Scientist: The target is a probable ribonuclease 3 from Coccomyxa sp. Obi, possibly just one domain, and the binder is an 89-residue miniprotein.

Target: MTVSLLEAFVHPSAGEFNNLRLAWIGDAAMQLVVSDLVFESLPELATTDILTDRRKAMVMRDFCAEGAIKLGWDKVAVAGKSFPKDKELTTNMLAEVFEAVWGAIYKDSGNNQAVVHDVYKRLFPLHALSSNEAAEEAAAATAEESASAVQNWWNNID

Starting binder: MSALEKLRELVEKAKRSEVSNEESLEVLEEVLEELERRNREKPSPALEIAADFIYIVVAIMKGRPMSMGSLKQALDLVERMVEEAIREA

In silico complex, binder last:
């Protein structure tokens, strides 16, 4: 079965050739990338509840729709003839396009999750920075005066 | 021949199924480099969007070769995005 990047941009309103199956598998591929980034970006003491909440925020439909718009995918997406030509795509439609692109990358690369991961980090480098890396960069920039605060935090854990 | 002229020729050859994955990848990487160069000289959201899209296509192709059908569709979309980016920049 041939999968194509163009298929990811075809909304179901355009017909039976559409992005629904790509969005379905892309949701899984995207969630794995986001899960990996969340796991690495939060401190080891973060509970799985916190990991889950952070992941939810990064895979919510509004967040996915924003990503699609940032990347210009809203301008490429195709809707059916019954959809008003001058109307902007809905949040749901954009989120499905976003997920479907990750599905296309996954399938067209030969089910290569490493490619999905690499592309995601290229497109969203700020998402790829861990909270530990950001904290380390901030600590380096603010000198050793901040190191005392971190050590006090550790010393006061009950 | 400029990277953009190579892209236009590549797309026309693709319509006739006269391109390979290797040839296409070579041209796409050259186009990506040119768009990144233009974006460094005069930053443009449209150039970034087109370059990001080409990066996706290149990353897929490096994972494994695209079928002729997928390649034709990807190249057509790339050409549309690049032409839009050049027109707006």
């Amino acid at each position: 079965m041939t999968v194509s990047l163009l298929e990811a941009f075809v909304h179901p309103s355009a017909g039976e050739f559409n992005n629904l199956r790509l969005a379905w598998i892309g949701d899984a591929a995207m969630q794995l990338v986001v899960s990996d980034l969340v796991f690495e970006s939060l401190p080891e003491l973060a509970t799985t509840d916190i990991l889950t909440d952070r992941r939810k925020a990064m895979v919510m439909r509004d967040f996915c729709a924003e990503g699609a718009i940032k990347l210009g995918w809203d301008k490429v997406a195709v809707a059916g003839k019954s959809f008003p030509k001058d109307k902007e795509l809905t949040t749901n439609m954009l989120a499905e396009v976003f997920e479907a692109v990750w599905g296309a990358i996954y399938k067209d690369s030969g089910n290569n999750q490493a490619v999905v991961h690499d592309v995601y980090k290229r497109l969203f480098p700020l998402h790829a920075l861990s909270s530990n890396e950001a904290a380390e960069e901030a600590a380096a920039a603010t000198a050793e005066e901040s190191a005392s605060a971190v050590q006090n935090w550790w010393n006061n854990i009950d | 021949m400029s990277a953009l002229e190579k892209l236009r020729e590549l797309v026309e050859k693709a319509k006739r199924s006269e391109v390979s994955n290797e040839e296409s990848l070579e041209v796409l990487e050259e186009v990506l480099e040119e768009l990144e160069r233009r974006n460094r000289e005069k930053p443009s959201p449209a150039l970034e969007i087109a370059a990001d899209f080409i990066y996706i296509v290149v990353a897929i192709m490096k994972g494994r070769p695209m079928s002729m059908g997928s390649l034709k569709q990807a190249l057509d979309l790339v050409e549309r995005m690049v032409e839009e980016a050049i027109r707006e920049a």

Where is the site?

Colleague: It spans a mostly helical patch of the target, including hydrophobic L5, L6, W73, I105 and L123 and charged D108, D118 and R122. Every structure and outcome here is computed, and none is measured.

Scientist: Start with the binder swap R64K. This loop arginine hydrogen-bonds to the backbone of target K107 and D108 and touches S109 and G110.

Colleague: Predicted binding is weaker. Lysine keeps only the S109 contact, so positive charge alone seems insufficient.

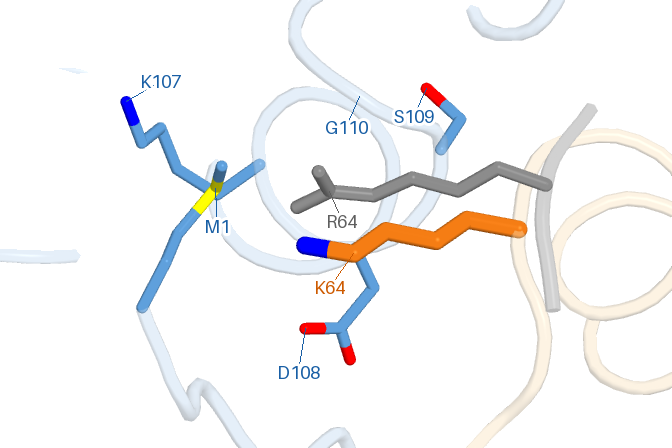
R64K near target K107, D108 and S109, with the old side chain gray, the new one orange and target residues blue. Dashes in these pictures mark polar contacts in a single prediction; the text follows the consensus of the predictions, so the two can differ.

Scientist: What about A74I, in the binder's fourth helix? The alanine makes no consistent target contact.

Colleague: The calculation favors it, and this candidate becomes the working design. Isoleucine reaches target L6, probably adding enough hydrophobic packing to outweigh R64's lost hydrogen bond to D108.

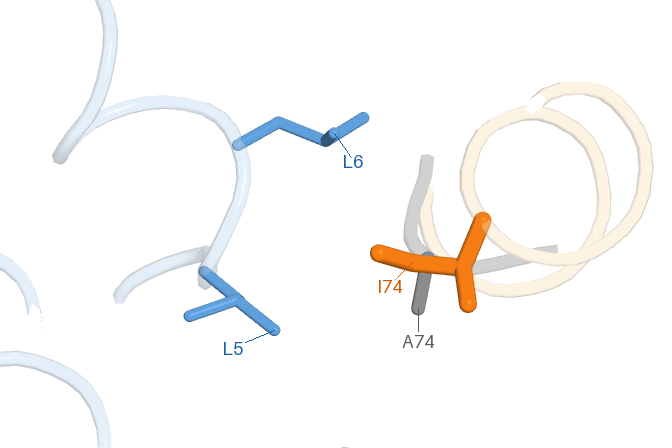
A74I beside target L5 and L6.

Scientist: And R64Q? The arginine now bonds to the target's K107 backbone and rests against D108 and S109.

Colleague: Predicted binding is essentially unchanged, so arginine stays. Glutamine touches only S109, while binder I74 gains target V3. The backbone bond appears dispensable, though the contacts don't explain why glutamine is tolerated where lysine wasn't.

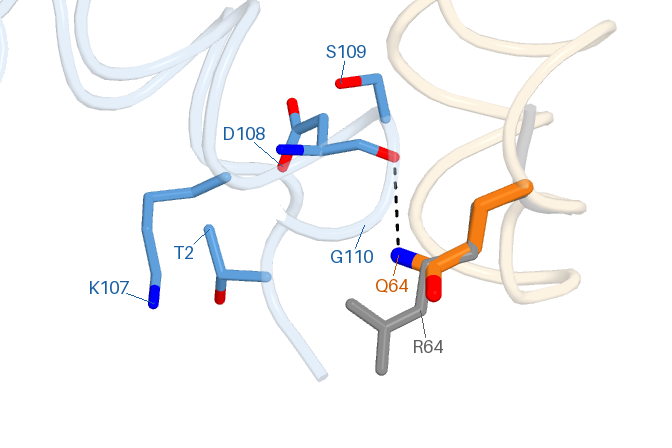
R64Q near target K107, D108 and S109.

Scientist: Take D52E, in the third helix. The aspartate forms a salt bridge with target R122 and lies against L71 and L123.

Colleague: It is strongly disfavored by the calculation. Glutamate retains only L123, although binder R64 regains its D108 bond. The extra carbon probably puts the charge where it can't pair with R122.

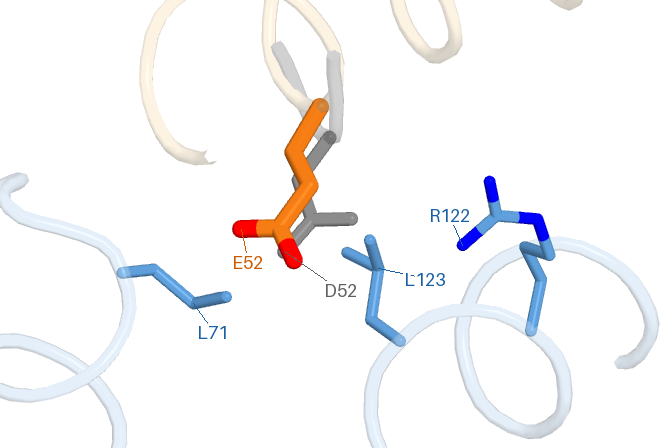
D52E among target L71, R122 and L123.

Scientist: How do I49Y and F53Y fare together? In that same helix, I49 contacts target L71 and G72, and F53 contacts L5.

Colleague: Predicted binding is far weaker, with no reliable placement of the binder. Added bulk or buried hydroxyls could be responsible, but this candidate can't separate the swaps.

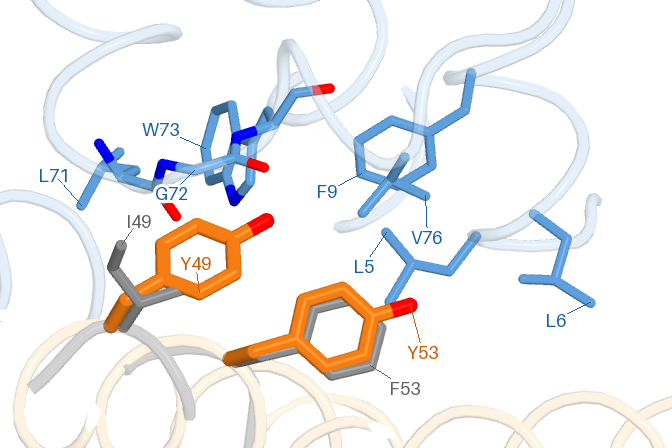
I49Y and F53Y overlaid on the earlier design's pose, near target L5, F9, L71 and G72.

Scientist: Consider I56R with R64D. I56, also in the third helix, nestles among target L5, W73, I105 and L123, while R64 meets K107 through S109.

Colleague: The calculation heavily disfavors the pair, and the binding arrangement is uncertain. Arginine might bury a charge in a hydrophobic pocket, and aspartate might repel target D108. Either could contribute.

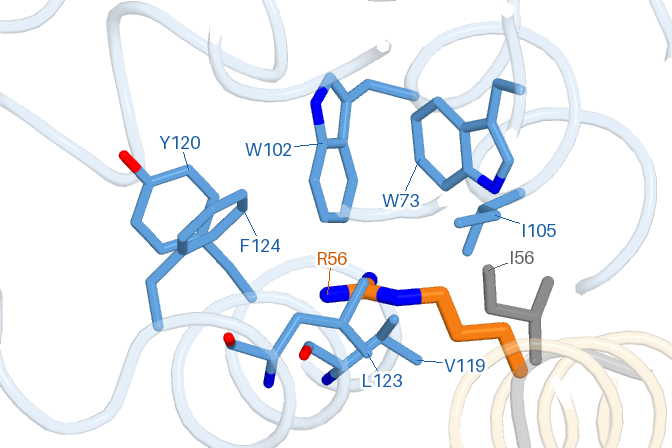
I56R overlaid on the earlier design's pose, near target W73, I105 and L123.

Scientist: What does Y55W do? This third-helix tyrosine lies against target V119 and R122.

Colleague: It gives weaker predicted binding. Tryptophan keeps both neighbors and adds D118, and binder I74 picks up V3, so the contacts offer no clear explanation. A larger ring needn't fit better.

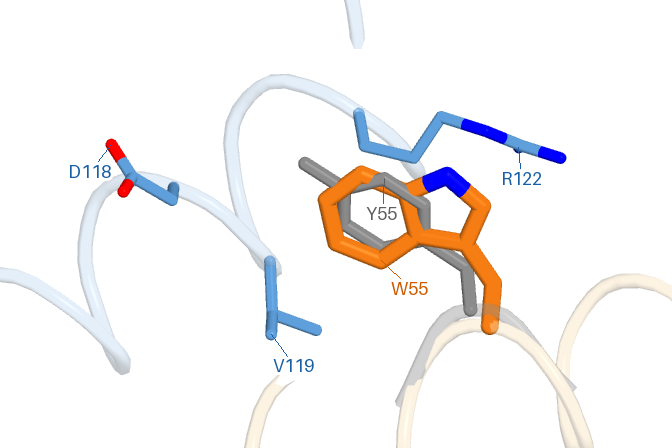
Y55W beside target D118, V119 and R122.

Scientist: And R64I, replacing the arginine that bonds to target K107 and touches D108 and S109?

Colleague: That candidate is disfavored by the calculation. Isoleucine touches M1 and S109, and binder I56 loses L123. A branched hydrophobe may suit this polar edge less than arginine or glutamine does.

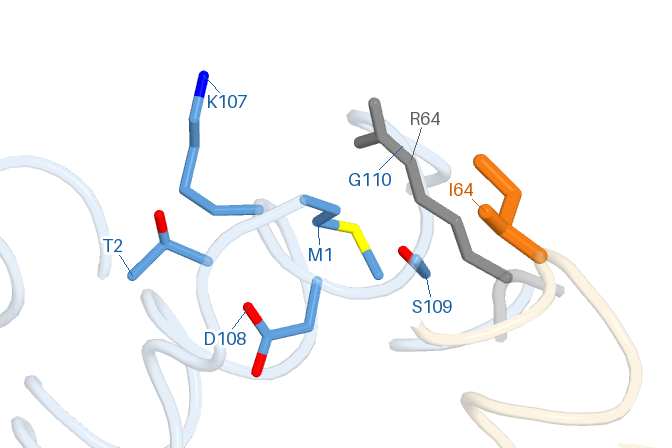
R64I near target M1, K107, D108 and S109.

Scientist: What happens with F53Y alone, where phenylalanine meets target L5?

Colleague: Predicted binding is much weaker. Tyrosine touches L5 and F9, but its hydroxyl probably pays a price in those nonpolar surroundings. This swap could account for the earlier pair's result, leaving I49Y's effect unknown.

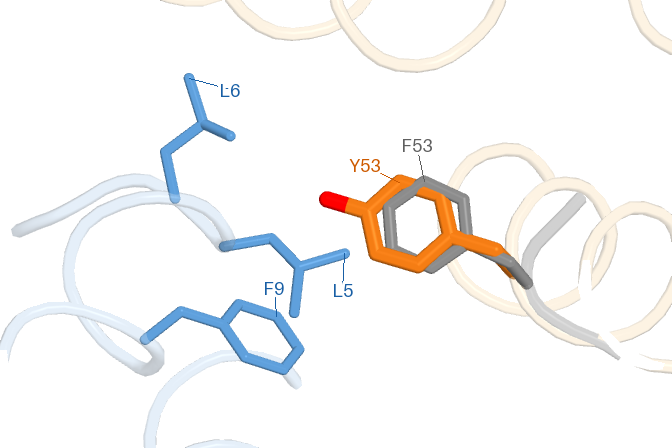
F53Y beside target L5, L6 and F9.

Scientist: How about A59N? This third-helix alanine only grazes target V115 and V119.

Colleague: The calculation disfavors it. Asparagine presses against V119, perhaps giving up water without finding a hydrogen-bond partner.

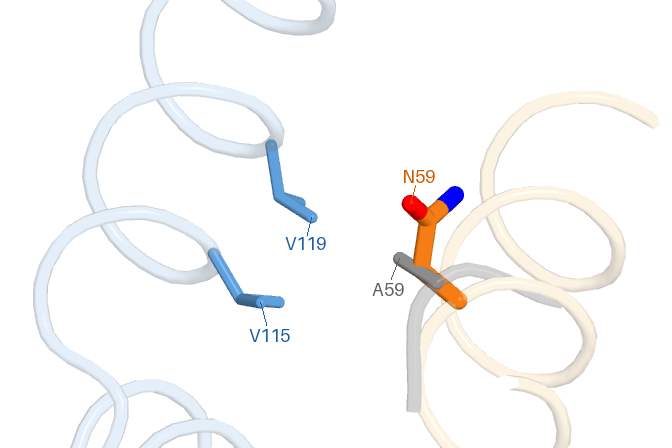
A59N near target V115 and V119.

Scientist: Then D52L, changing the aspartate that pairs with target R122 beside L71 and L123?

Colleague: Predicted binding comes out weaker. Leucine keeps both hydrophobic neighbors but has no polar group for R122, which is the likely cost. Elsewhere, binder I56 loses L123 and I74 gains V3.

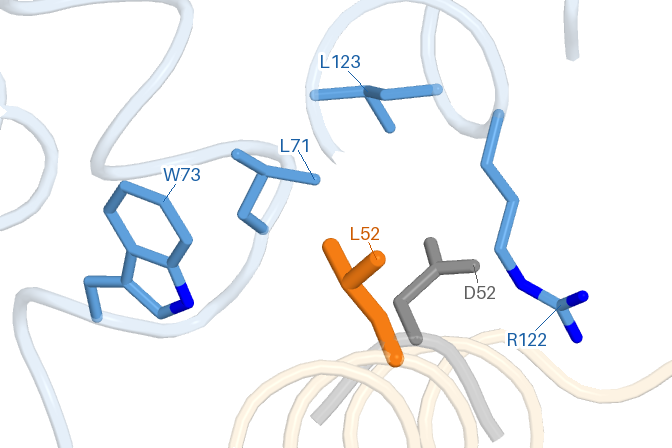
D52L among target L71, R122 and L123.

Scientist: What about I56L, at the isoleucine surrounded by target L5, W73, I105 and L123?

Colleague: The calculation disfavors it sharply. Leucine keeps the other neighbors but loses L123. The two side chains are isomers, which suggests that this pocket is sensitive to where the branch sits.

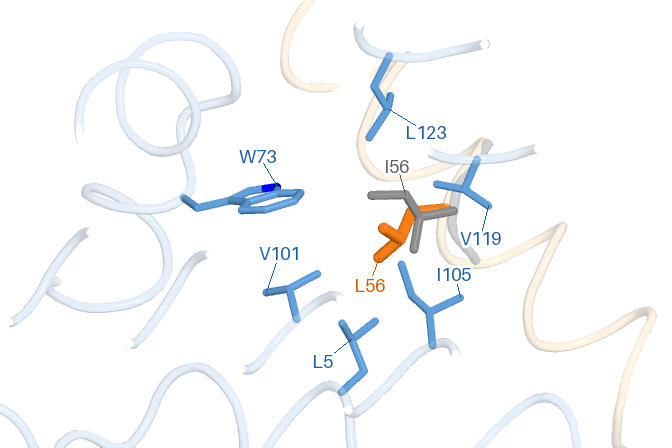
I56L among target L5, W73, I105 and L123.

Scientist: And D52N, at the aspartate bridging to target R122 and touching L71 and L123?

Colleague: Predicted binding is stronger, so N52 joins I74 in the working design. Asparagine keeps both leucine contacts and hydrogen-bonds to R122. It probably preserves aspartate's reach and polarity while being easier to bury, whereas glutamate is too long and leucine nonpolar.

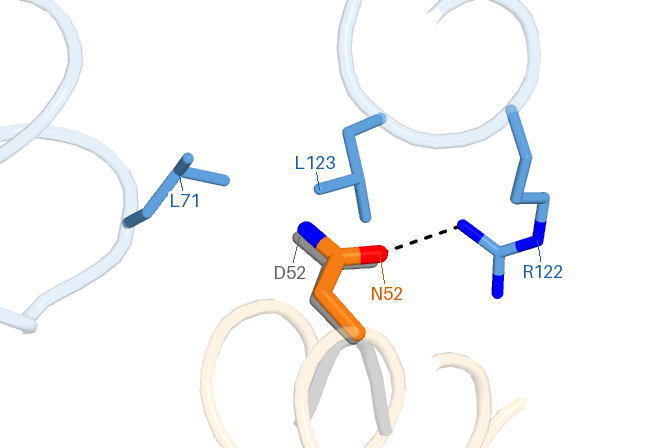
D52N among target L71, R122 and L123.

Scientist: Take L32D with Y55Q. L32, in the second helix, just brushes target R122. Y55 now hydrogen-bonds to D118 as well as touching V119 and R122.

Colleague: Together they make predicted binding far weaker. D32 finds no stable target contact, Q55 keeps only R122, and binder E36 and N52 lose their bonds to R122, though R64 regains its D108 bond. The arrangement around R122 seems disrupted, but neither swap can be singled out.

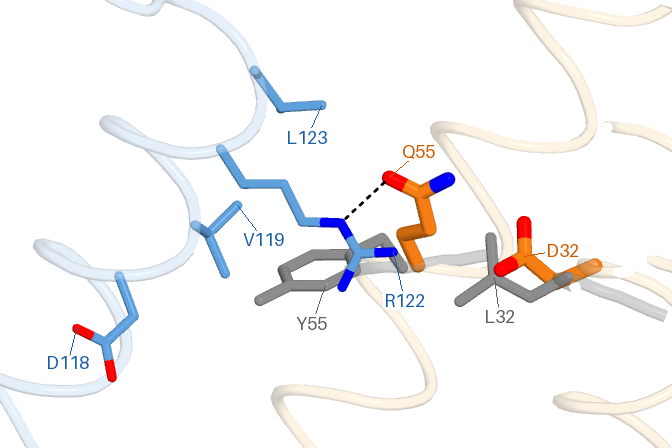
L32D and Y55Q near target D118, V119 and R122.

Scientist: What of G63A with Q73R? G63, in the third helix, has no lasting target contact, and Q73, in the fourth, touches target L6.

Colleague: The pair is favored by the calculation and enters the working design. A63 reaches target S109, and R73 keeps L6. Alanine may fill a gap or steady the helix, and arginine's long stem may cover the leucine, but their contributions can't be separated.

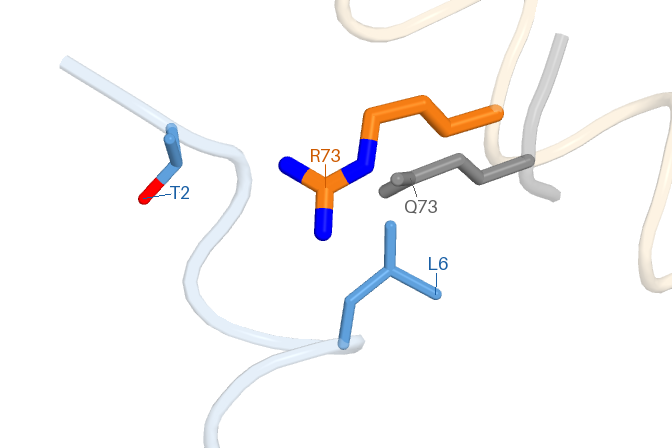
Q73R beside target T2 and L6.

Scientist: Which design is best overall?

Colleague: The one carrying D52N, G63A, Q73R and A74I. Its interface is confidently modelled, and predicted binding is far stronger than at the start.

Final binder: MSALEKLRELVEKAKRSEVSNEESLEVLEEVLEELERRNREKPSPALEIAANFIYIVVAIMKARPMSMGSLKRILDLVERMVEEAIREA

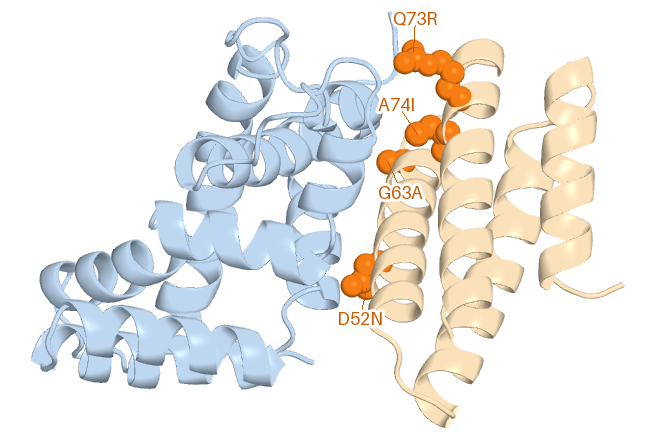
The final complex, with the target pale blue, the binder pale orange and side chains that differ from the start as orange spheres.

Scientist: So what does this target want from a binder?

Colleague: The predictions favor a closely fitted hydrophobic center: binder I56 against target L5, W73 and I105, F53 against L5 and F9, and I74 against V3 and L6. Binder I49 and I60 flank it, though neither is varied alone.

Around target R122, they favor a short polar side chain at binder position 52, preferably asparagine, although its hydrogen bond is absent from the final model. Binder Y55 bonds to D118, and E36 supplies a salt bridge to R122. At position 64, arginine or glutamine suits the polar edge, and A63 and R73 are favored as a pair.

They disfavor a hydroxyl at 53, leucine at 56, glutamate or leucine at 52, tryptophan at 55, asparagine at 59, and lysine or isoleucine at 64. Fit appears to matter more here than simply touching more of the target.